# Recognition of a CBM20 domain by a helical minibinder

The target was the CBM20 domain of AA13 family lytic polysaccharide monooxygenase A from Aspergillus terreus: TTQASLIPVTFQEFVTTMWGENVFVTGSISQLGSWSTDKAVALSATGYTASNPLWTTTIDLPAGTTFEYKFIKKETDGSIIWESDPNRSYTVPTGCSGTTATAAASWR

The starting design was an 88-residue minibinder: NPKEARRRKYKRNLKFMIKEIEKIKKKEPEFAEELQELIDFKKELRKSDDDELIDEFVEDFNKEIPPKPEETTAKELVNFFEKFKKKQ

A model of the two together, with the target as the first chain:
Amino acid sequence: TTQASLIPVTFQEFVTTMWGENVFVTGSISQLGSWSTDKAVALSATGYTASNPLWTTTIDLPAGTTFEYKFIKKETDGSIIWESDPNRSYTVPTGCSGTTATAAASWR
Amino acid sequence: NPKEARRRKYKRNLKFMIKEIEKIKKKEPEFAEELQELIDFKKELRKSDDDELIDEFVEDFNKEIPPKPEETTAKELVNFFEKFKKKQ
Repeated sequence: TTQASLIPVTFQEFVTTMWGENVFVTGSISQLGSWSTDKAVALSATGYTASNPLWTTTIDLPAGTTFEYKFIKKETDGSIIWESDPNRSYTVPTGCSGTTATAAASWR
Repeated sequence: NPKEARRRKYKRNLKFMIKEIEKIKKKEPEFAEELQELIDFKKELRKSDDDELIDEFVEDFNKEIPPKPEETTAKELVNFFEKFKKKQ
């Protein structure tokens, strides 16, 4: 079997937001913008409901990579709110073609 | 004061809502009259000292309307406001 070099990782963040707030993820690797809020990756609210306030995105990440990350909210006035310390940590799994992963979180 | 911080946040949110609903009104002129009624109500709420009504409106709005203004339709806003008015 051939080991996959990139693994689709789905980030799931549960956070209740007001109309016009948007959720992003940034972190220590370039695929997450290297801690730059301007380069943070936007999450989608497609599955969001009031009882299940889910924001998601899927990013192809190098297998076996360990990185740190945090979620941010961009407020309606443009200001940024960071998730509380400490940084989250995640290690991308390894596996054959078809391997995927989920990094699930709730806003803290 | 956490209560005053919430009141300030909610009034900023009402200001933002008014701005975004004006944009939707321009895009969907067939709902202009109904959307203008909603805009006028929000303007009156922003001037009001009725903290309970402000809280109820803002919380109900954000509960009923998904968080993305760019995906929100005029019909959703009109339906929300009709439902809110009937509750009053």

The site on the target comprised a loop bearing Met18, Trp19 and Gly20, a patch formed by Ala45, Tyr48 and Trp55, and an edge around Thr76. The binder met it with helices 1 and 3 and the loop after helix 3. No experimental measurements were used; all structures and binding effects were computational predictions.

Each candidate was a mutated binder, compared with the parent sequence, meaning the best design up to that point.

## The binder loop and the helices around it

The first candidate combined Ala5 to Leu with Lys68 to Glu. Ala5, in helix 1, had no stable contact, while Lys68, in the loop, hydrogen-bonded to target Asn22 and lay against Ala45 and Trp55. The models suggested that these mutations would probably improve binding slightly, and both were kept. Leu5 stayed clear of the target, and Glu68 hydrogen-bonded to the backbone of target Ala45, making it the likelier contributor.

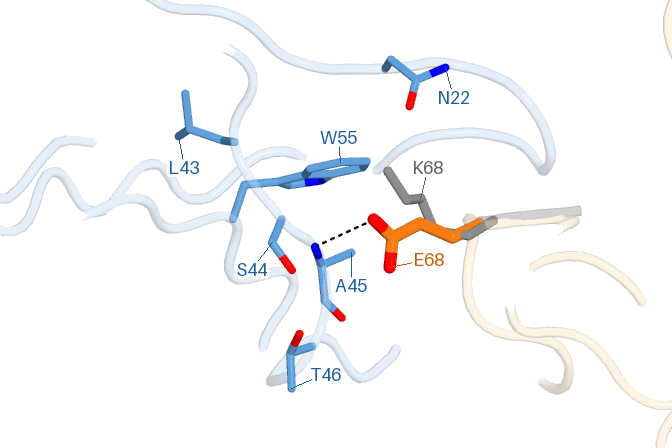
Lys68 to Glu, with the old side chain gray, the new one orange, and target residues including Asn22, Ala45 and Trp55 blue. In every panel, a dashed line is a polar contact in that particular model; the description keeps to bonds found in a majority of the models.

Pro67 to Met was paired with Glu68 to Thr. Both original residues touched target Ala45, and the proline also met Tyr48 and Trp55 and shared a backbone hydrogen bond with Gly20. Our calculations indicated that the pair strongly disfavored complex formation, and it was dropped. Met67 lacked the contacts with target Gly20 and Trp55, Thr68 only grazed the surface, and binder Ile21 and Ile24 parted from target Trp19. The rigid proline ring may have held the loop in register.

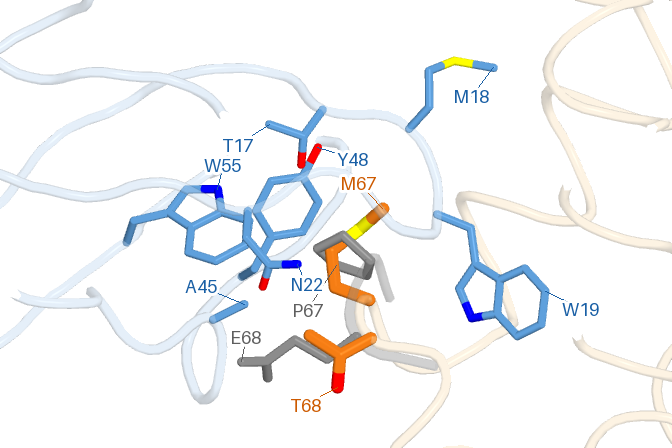
Pro67 to Met and Glu68 to Thr, near target Met18, Trp19, Ala45, Tyr48 and Trp55.

Lys47 to Gly in helix 2 and Asp55 to Asn in helix 3 replaced residues without persistent target contacts. With both in place, predicted binding was about the same as for the parent sequence, which was retained. Neither new residue engaged the target, although binder Lys9 approached the like charge of target Lys73.

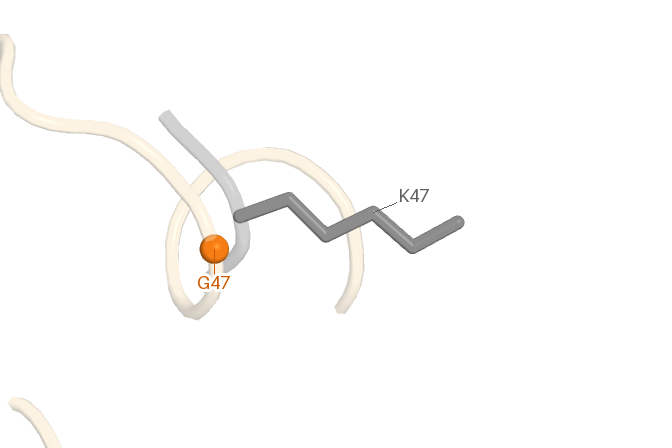
Lys47 to Gly, with no target residue near enough to show.

Tyr10 to Asn altered a helix 1 residue that rested on target Met18. The models suggested that this mutation would compromise binding, and it was not kept. Asn10 scarcely reached the methionine, so a small amide was probably a poor substitute for an aromatic face. New polar links, from binder Lys9 to target Glu75 and binder Asn13 to target Thr76, evidently did not compensate.

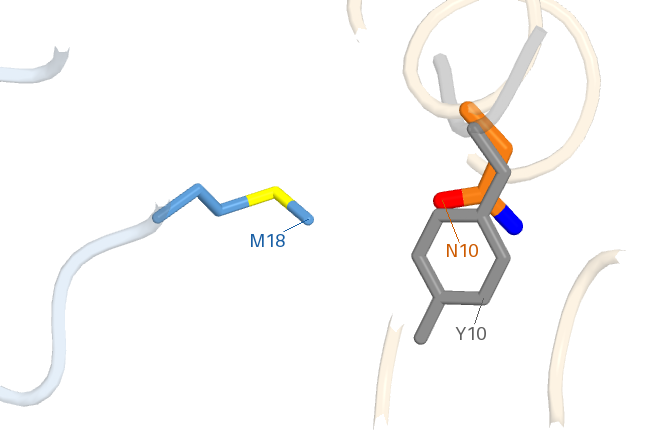
Tyr10 to Asn, beside target Met18.

Pro2 to Gln, away from the interface, accompanied Pro66 to Asn, at a loop position whose backbone hydrogen-bonded to target Trp19. Our calculations indicated that the pair disfavored association, so the parent sequence stood. Asn66 preserved that bond and added one to the backbone of target Ala45. The contacts did not explain the decline, though a loss of proline stiffness might have contributed.

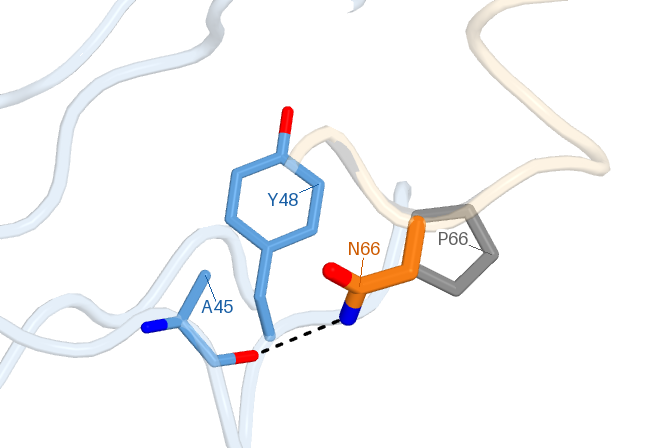
Pro66 to Asn, beside target Ala45 and Tyr48.

The next candidate carried Lys63 to Glu and Glu68 to Leu. Lys63, in helix 3, brushed target Ala50, and Glu68 bonded to the backbone of target Ala45. With these mutations, computed binding was essentially unchanged, and neither was adopted. Leu68 still lay against the alanine without a hydrogen bond, which suggested that the bond was dispensable.

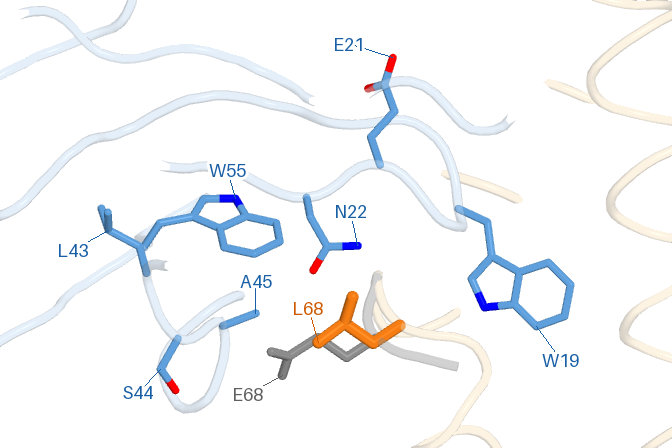
Glu68 to Leu, among target residues including Asn22, Ala45 and Trp55.

Arg12 to Thr was combined with Pro67 to Phe. Arg12, in helix 1, only skimmed target Asp77, whereas Pro67 sat on target Ala45, Tyr48 and Trp55. Binding was predicted to be severely compromised, and the candidate was discarded. The binder could not be placed reliably, so its contacts were unknown, but a phenyl ring may have been too bulky for the proline's niche.

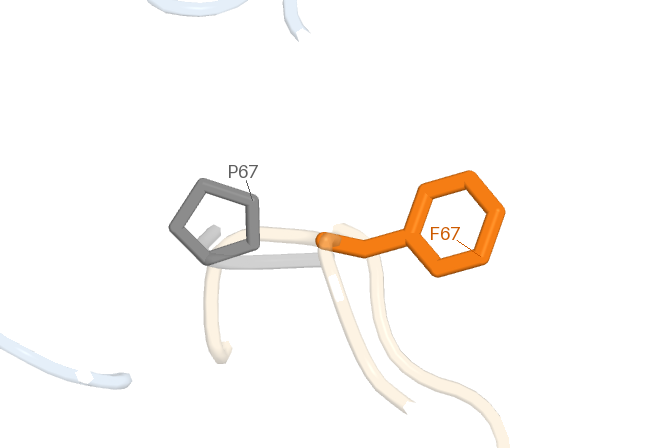
Pro67 to Phe, with the old binder superposed on the new pose and no target residue close enough to draw.

## Helices 1 and 3 and the supporting scaffold

Asn13 to Gln lengthened a helix 1 side chain touching target Met18, and came with Lys63 to Glu near target Ala50. Our calculations indicated that the pair favored complex formation, and both entered the parent sequence. Gln13 kept the methionine contact and hydrogen-bonded to the backbone of target Trp19, while Glu63 settled against target Ala50. The extra methylene plausibly brought the glutamine amide within bonding distance, although this candidate did not separate the two effects.

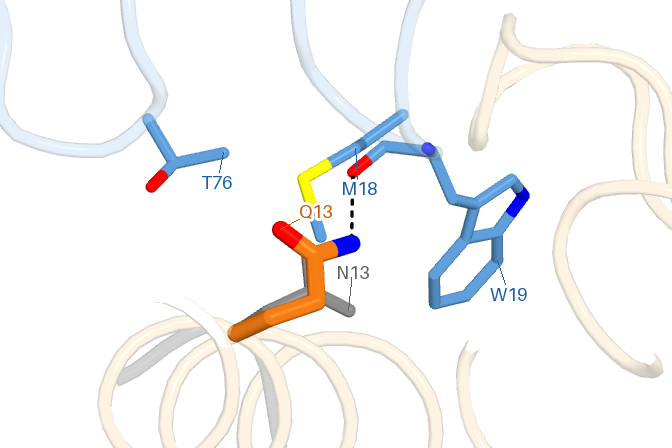
Asn13 to Gln, near target Met18, Trp19 and Thr76.

Phe81 to Trp and Phe84 to Trp enlarged two helix 4 residues outside the interface. With both in place, modelled binding resembled that of the parent sequence, and the phenylalanines stayed. Neither indole found a lasting partner on the target.

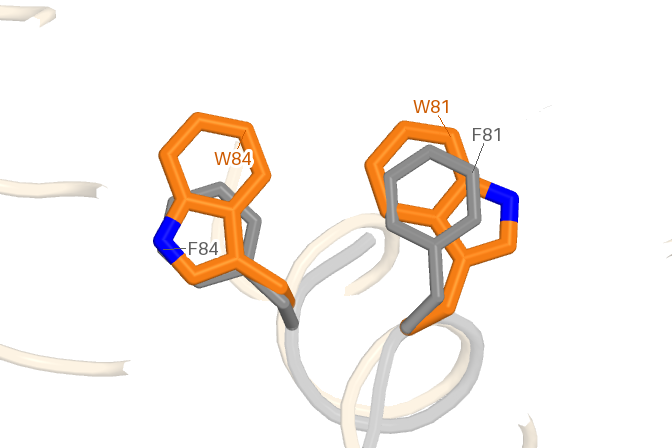
Phe81 to Trp and Phe84 to Trp, with no target residue in range.

Ala32 to Lys in helix 2 and Glu70 to Ala in the loop also involved residues without stable target contacts. The models suggested that binding would be largely untouched, and neither was retained. Both new residues remained disengaged, which probably explained why the shift in charge mattered little.

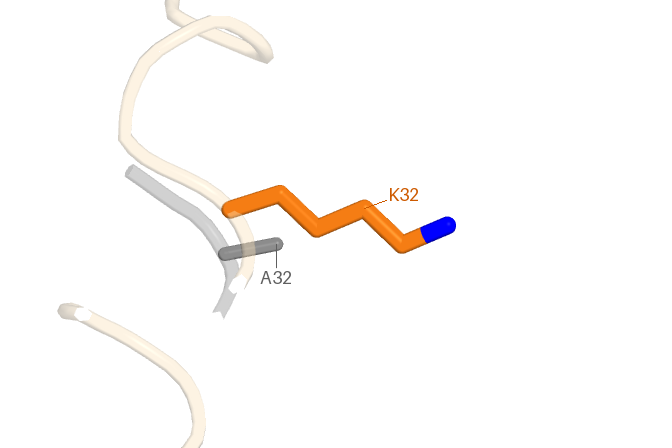
Ala32 to Lys, with no target residue nearby.

Ala32 to Lys then returned alongside Gln13 to Ile, which replaced the residue touching target Met18 and bonding to the Trp19 backbone. Our calculations indicated that the combination disfavored the complex, and it was rejected. Ile13 still touched the methionine but could not form the bond, and binder Lys9 lost its own contact with target Met18. Because Lys32 had seemed harmless before, the missing amide was the likelier cause.

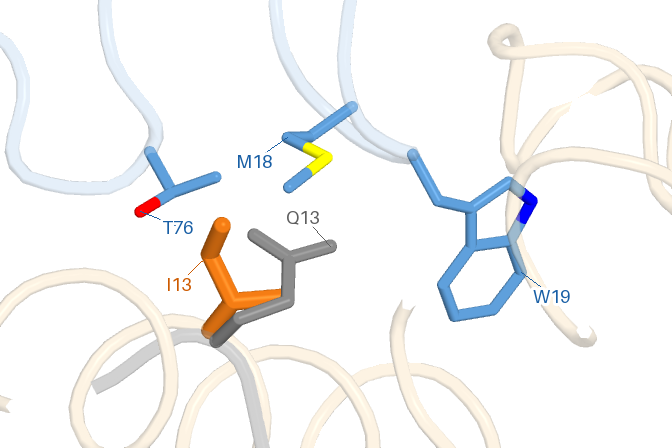
Gln13 to Ile, near target Met18, Trp19 and Thr76.

## The pocket around target Trp19 and its rim

In helix 3, Phe61 to Ile and Glu63 to Trp changed residues lying against target Trp19 and Ala50, respectively. With these mutations, predicted binding was far weaker, and the parent sequence was kept. No dependable arrangement of the complex emerged. Loss of an aromatic pocket wall, crowding at the rim, or both could have been responsible.

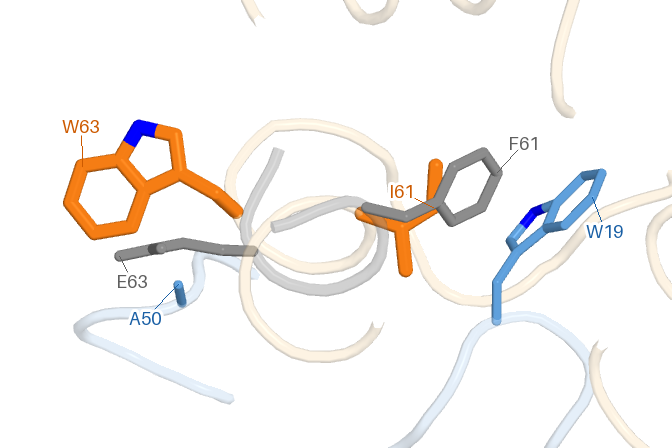
Phe61 to Ile and Glu63 to Trp, with target Trp19 and Ala50.

Asp60 to Glu, at a helix 3 position off the interface, accompanied Glu63 to Lys, at the contact with target Ala50. The models suggested that binding would hardly change, and neither was adopted. Lys63 only grazed the alanine, and binder Tyr10 slipped from target Met18. Tolerance of this reversal pointed to Gln13 as the main source of the earlier gain.

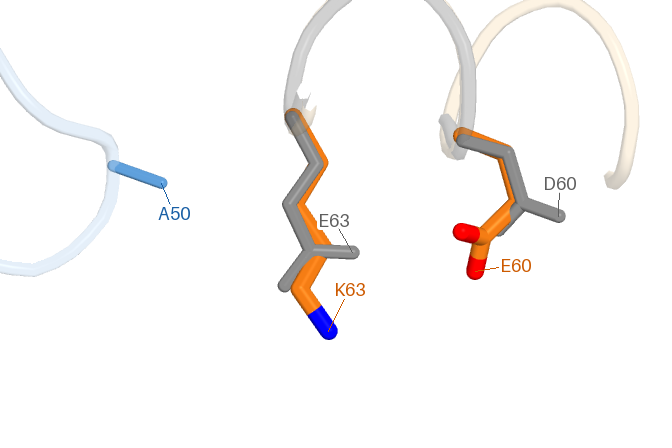
Asp60 to Glu and Glu63 to Lys, with target Ala50.

Phe16 to Asn was joined with Pro67 to Met. Phe16, in helix 1, covered target Trp19, Gly20 and Thr76, and Pro67 occupied the patch around target Tyr48. Our calculations indicated that complex formation was heavily disfavored, and both were dropped. The binding mode was left uncertain. Lost aromatic packing may have contributed, but Met67 had already featured in a large decline.

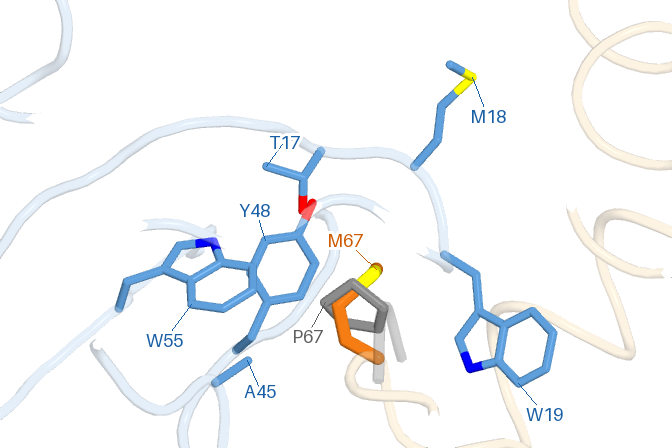
Pro67 to Met, with target residues including Trp19, Ala45, Tyr48 and Trp55.

Ile65 to Phe and Thr72 to Met enlarged two loop residues that touched target Trp19, the threonine also through a hydrogen bond. With the pair in place, expected binding was much weaker, and the candidate was set aside. The models gave no trustworthy placement. Larger side chains may have filled the space needed by the indole, and methionine had no hydroxyl to offer it.

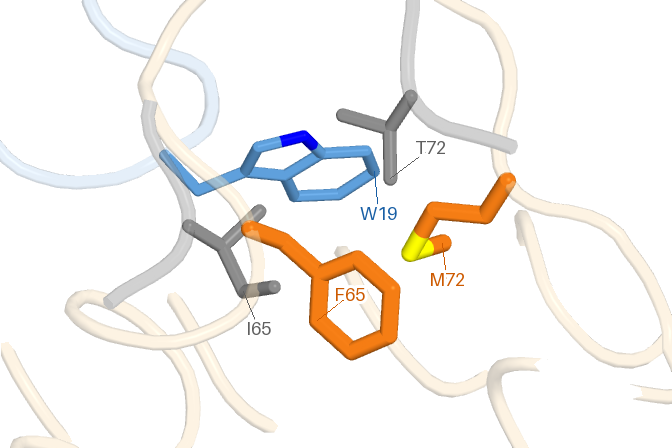
Ile65 to Phe and Thr72 to Met, with target Trp19.

## Helix 2 and the binder loop

Lys42 to Ile changed a helix 2 residue with no lasting target contact. The models suggested that it would improve binding, and it joined the parent sequence. Ile42 did not engage the target either, so contacts could not account for the gain. An indirect effect on the binder's fold was possible.

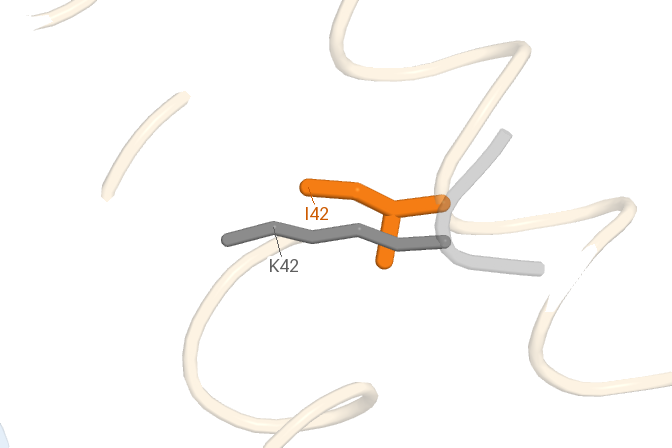
Lys42 to Ile, with no target residue close enough to appear.

Phe61 to Trp and Pro69 to Ile altered two neighbors of target Trp19, the proline also touching Gly20. Our calculations indicated that they disfavored association, and neither was kept. Both new residues preserved those contacts, but binder Ile21 left target Trp19, and binder Lys9 lost its salt bridge to target Glu21. The added bulk may have displaced helix 1.

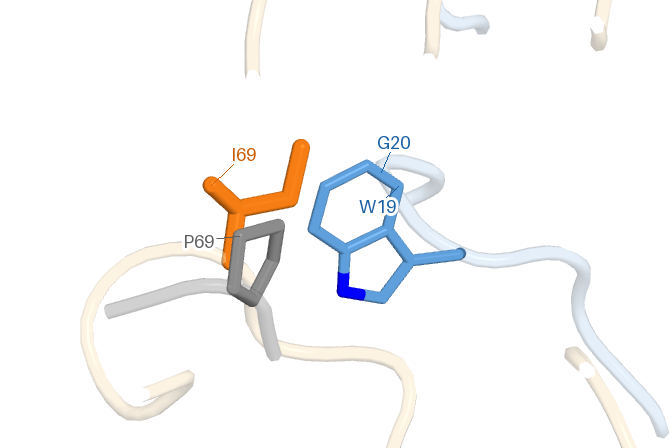
Pro69 to Ile, beside target Trp19 and Gly20.

Leu5 to Ala, off the interface, came with Glu68 to Gln, at a residue then resting on target Ala45 and Trp55. With both in place, predicted binding was about that of the parent sequence, which remained. Gln68 kept both contacts and the hydrogen bond to the target Ala45 backbone, while binder Arg12 gained a salt bridge to target Asp77. A negative charge at position 68 thus seemed unnecessary.

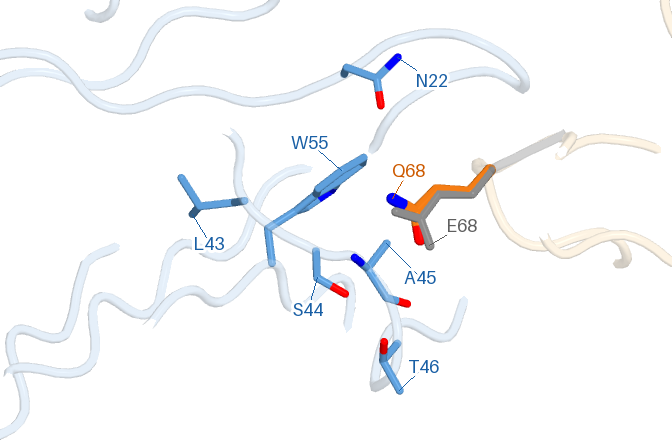
Glu68 to Gln, among target residues including Asn22, Ala45 and Trp55.

## The interface as a whole

The best design carried Ala5 to Leu, Asn13 to Gln, Lys42 to Ile, Lys63 to Glu and Lys68 to Glu. Its interface was modelled with confidence, and it was predicted to bind far better than the starting design.

Its sequence was: NPKELRRRKYKRQLKFMIKEIEKIKKKEPEFAEELQELIDFIKELRKSDDDELIDEFVEDFNEEIPPEPEETTAKELVNFFEKFKKKQ

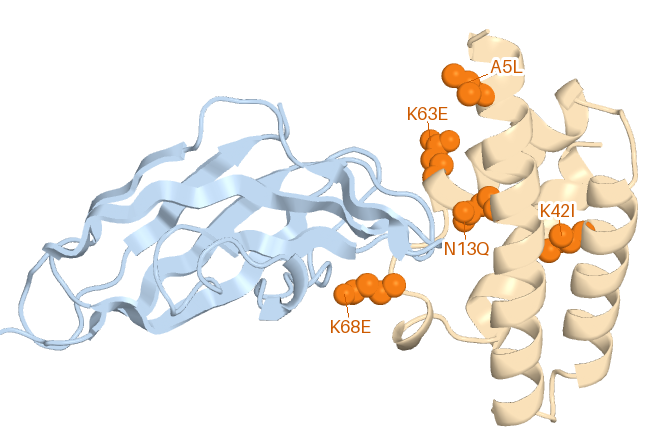
The final complex, with the target pale blue, the binder pale orange, and side chains differing from the start as orange spheres.

The predictions favored a binder that enclosed target Trp19 in a close-fitting, mostly nonpolar pocket. Binder Phe16, Met17, Glu20, Ile21, Ile24, Phe61, Ile65, Pro69 and Thr72 lined it, while the amides of Gln13 and Asn62 bonded to the tryptophan's backbone. On the flanks, the models favored an aromatic residue at binder position 10, beside target Met18, and a compact proline at 67, against target Ala45, Tyr48 and Trp55. Binder Lys9 added salt bridges to target Glu21 and Glu75.

The binder's rim was more permissive: position 63 accepted Glu or Lys, and 68 accepted Glu, Gln or Leu. Away from the interface, Ile was preferred to Lys at 42. The predictions argued against replacing the loop prolines, enlarging the pocket lining, shrinking the interface aromatics or removing the amide at position 13, although most of these cautions rested on paired mutations.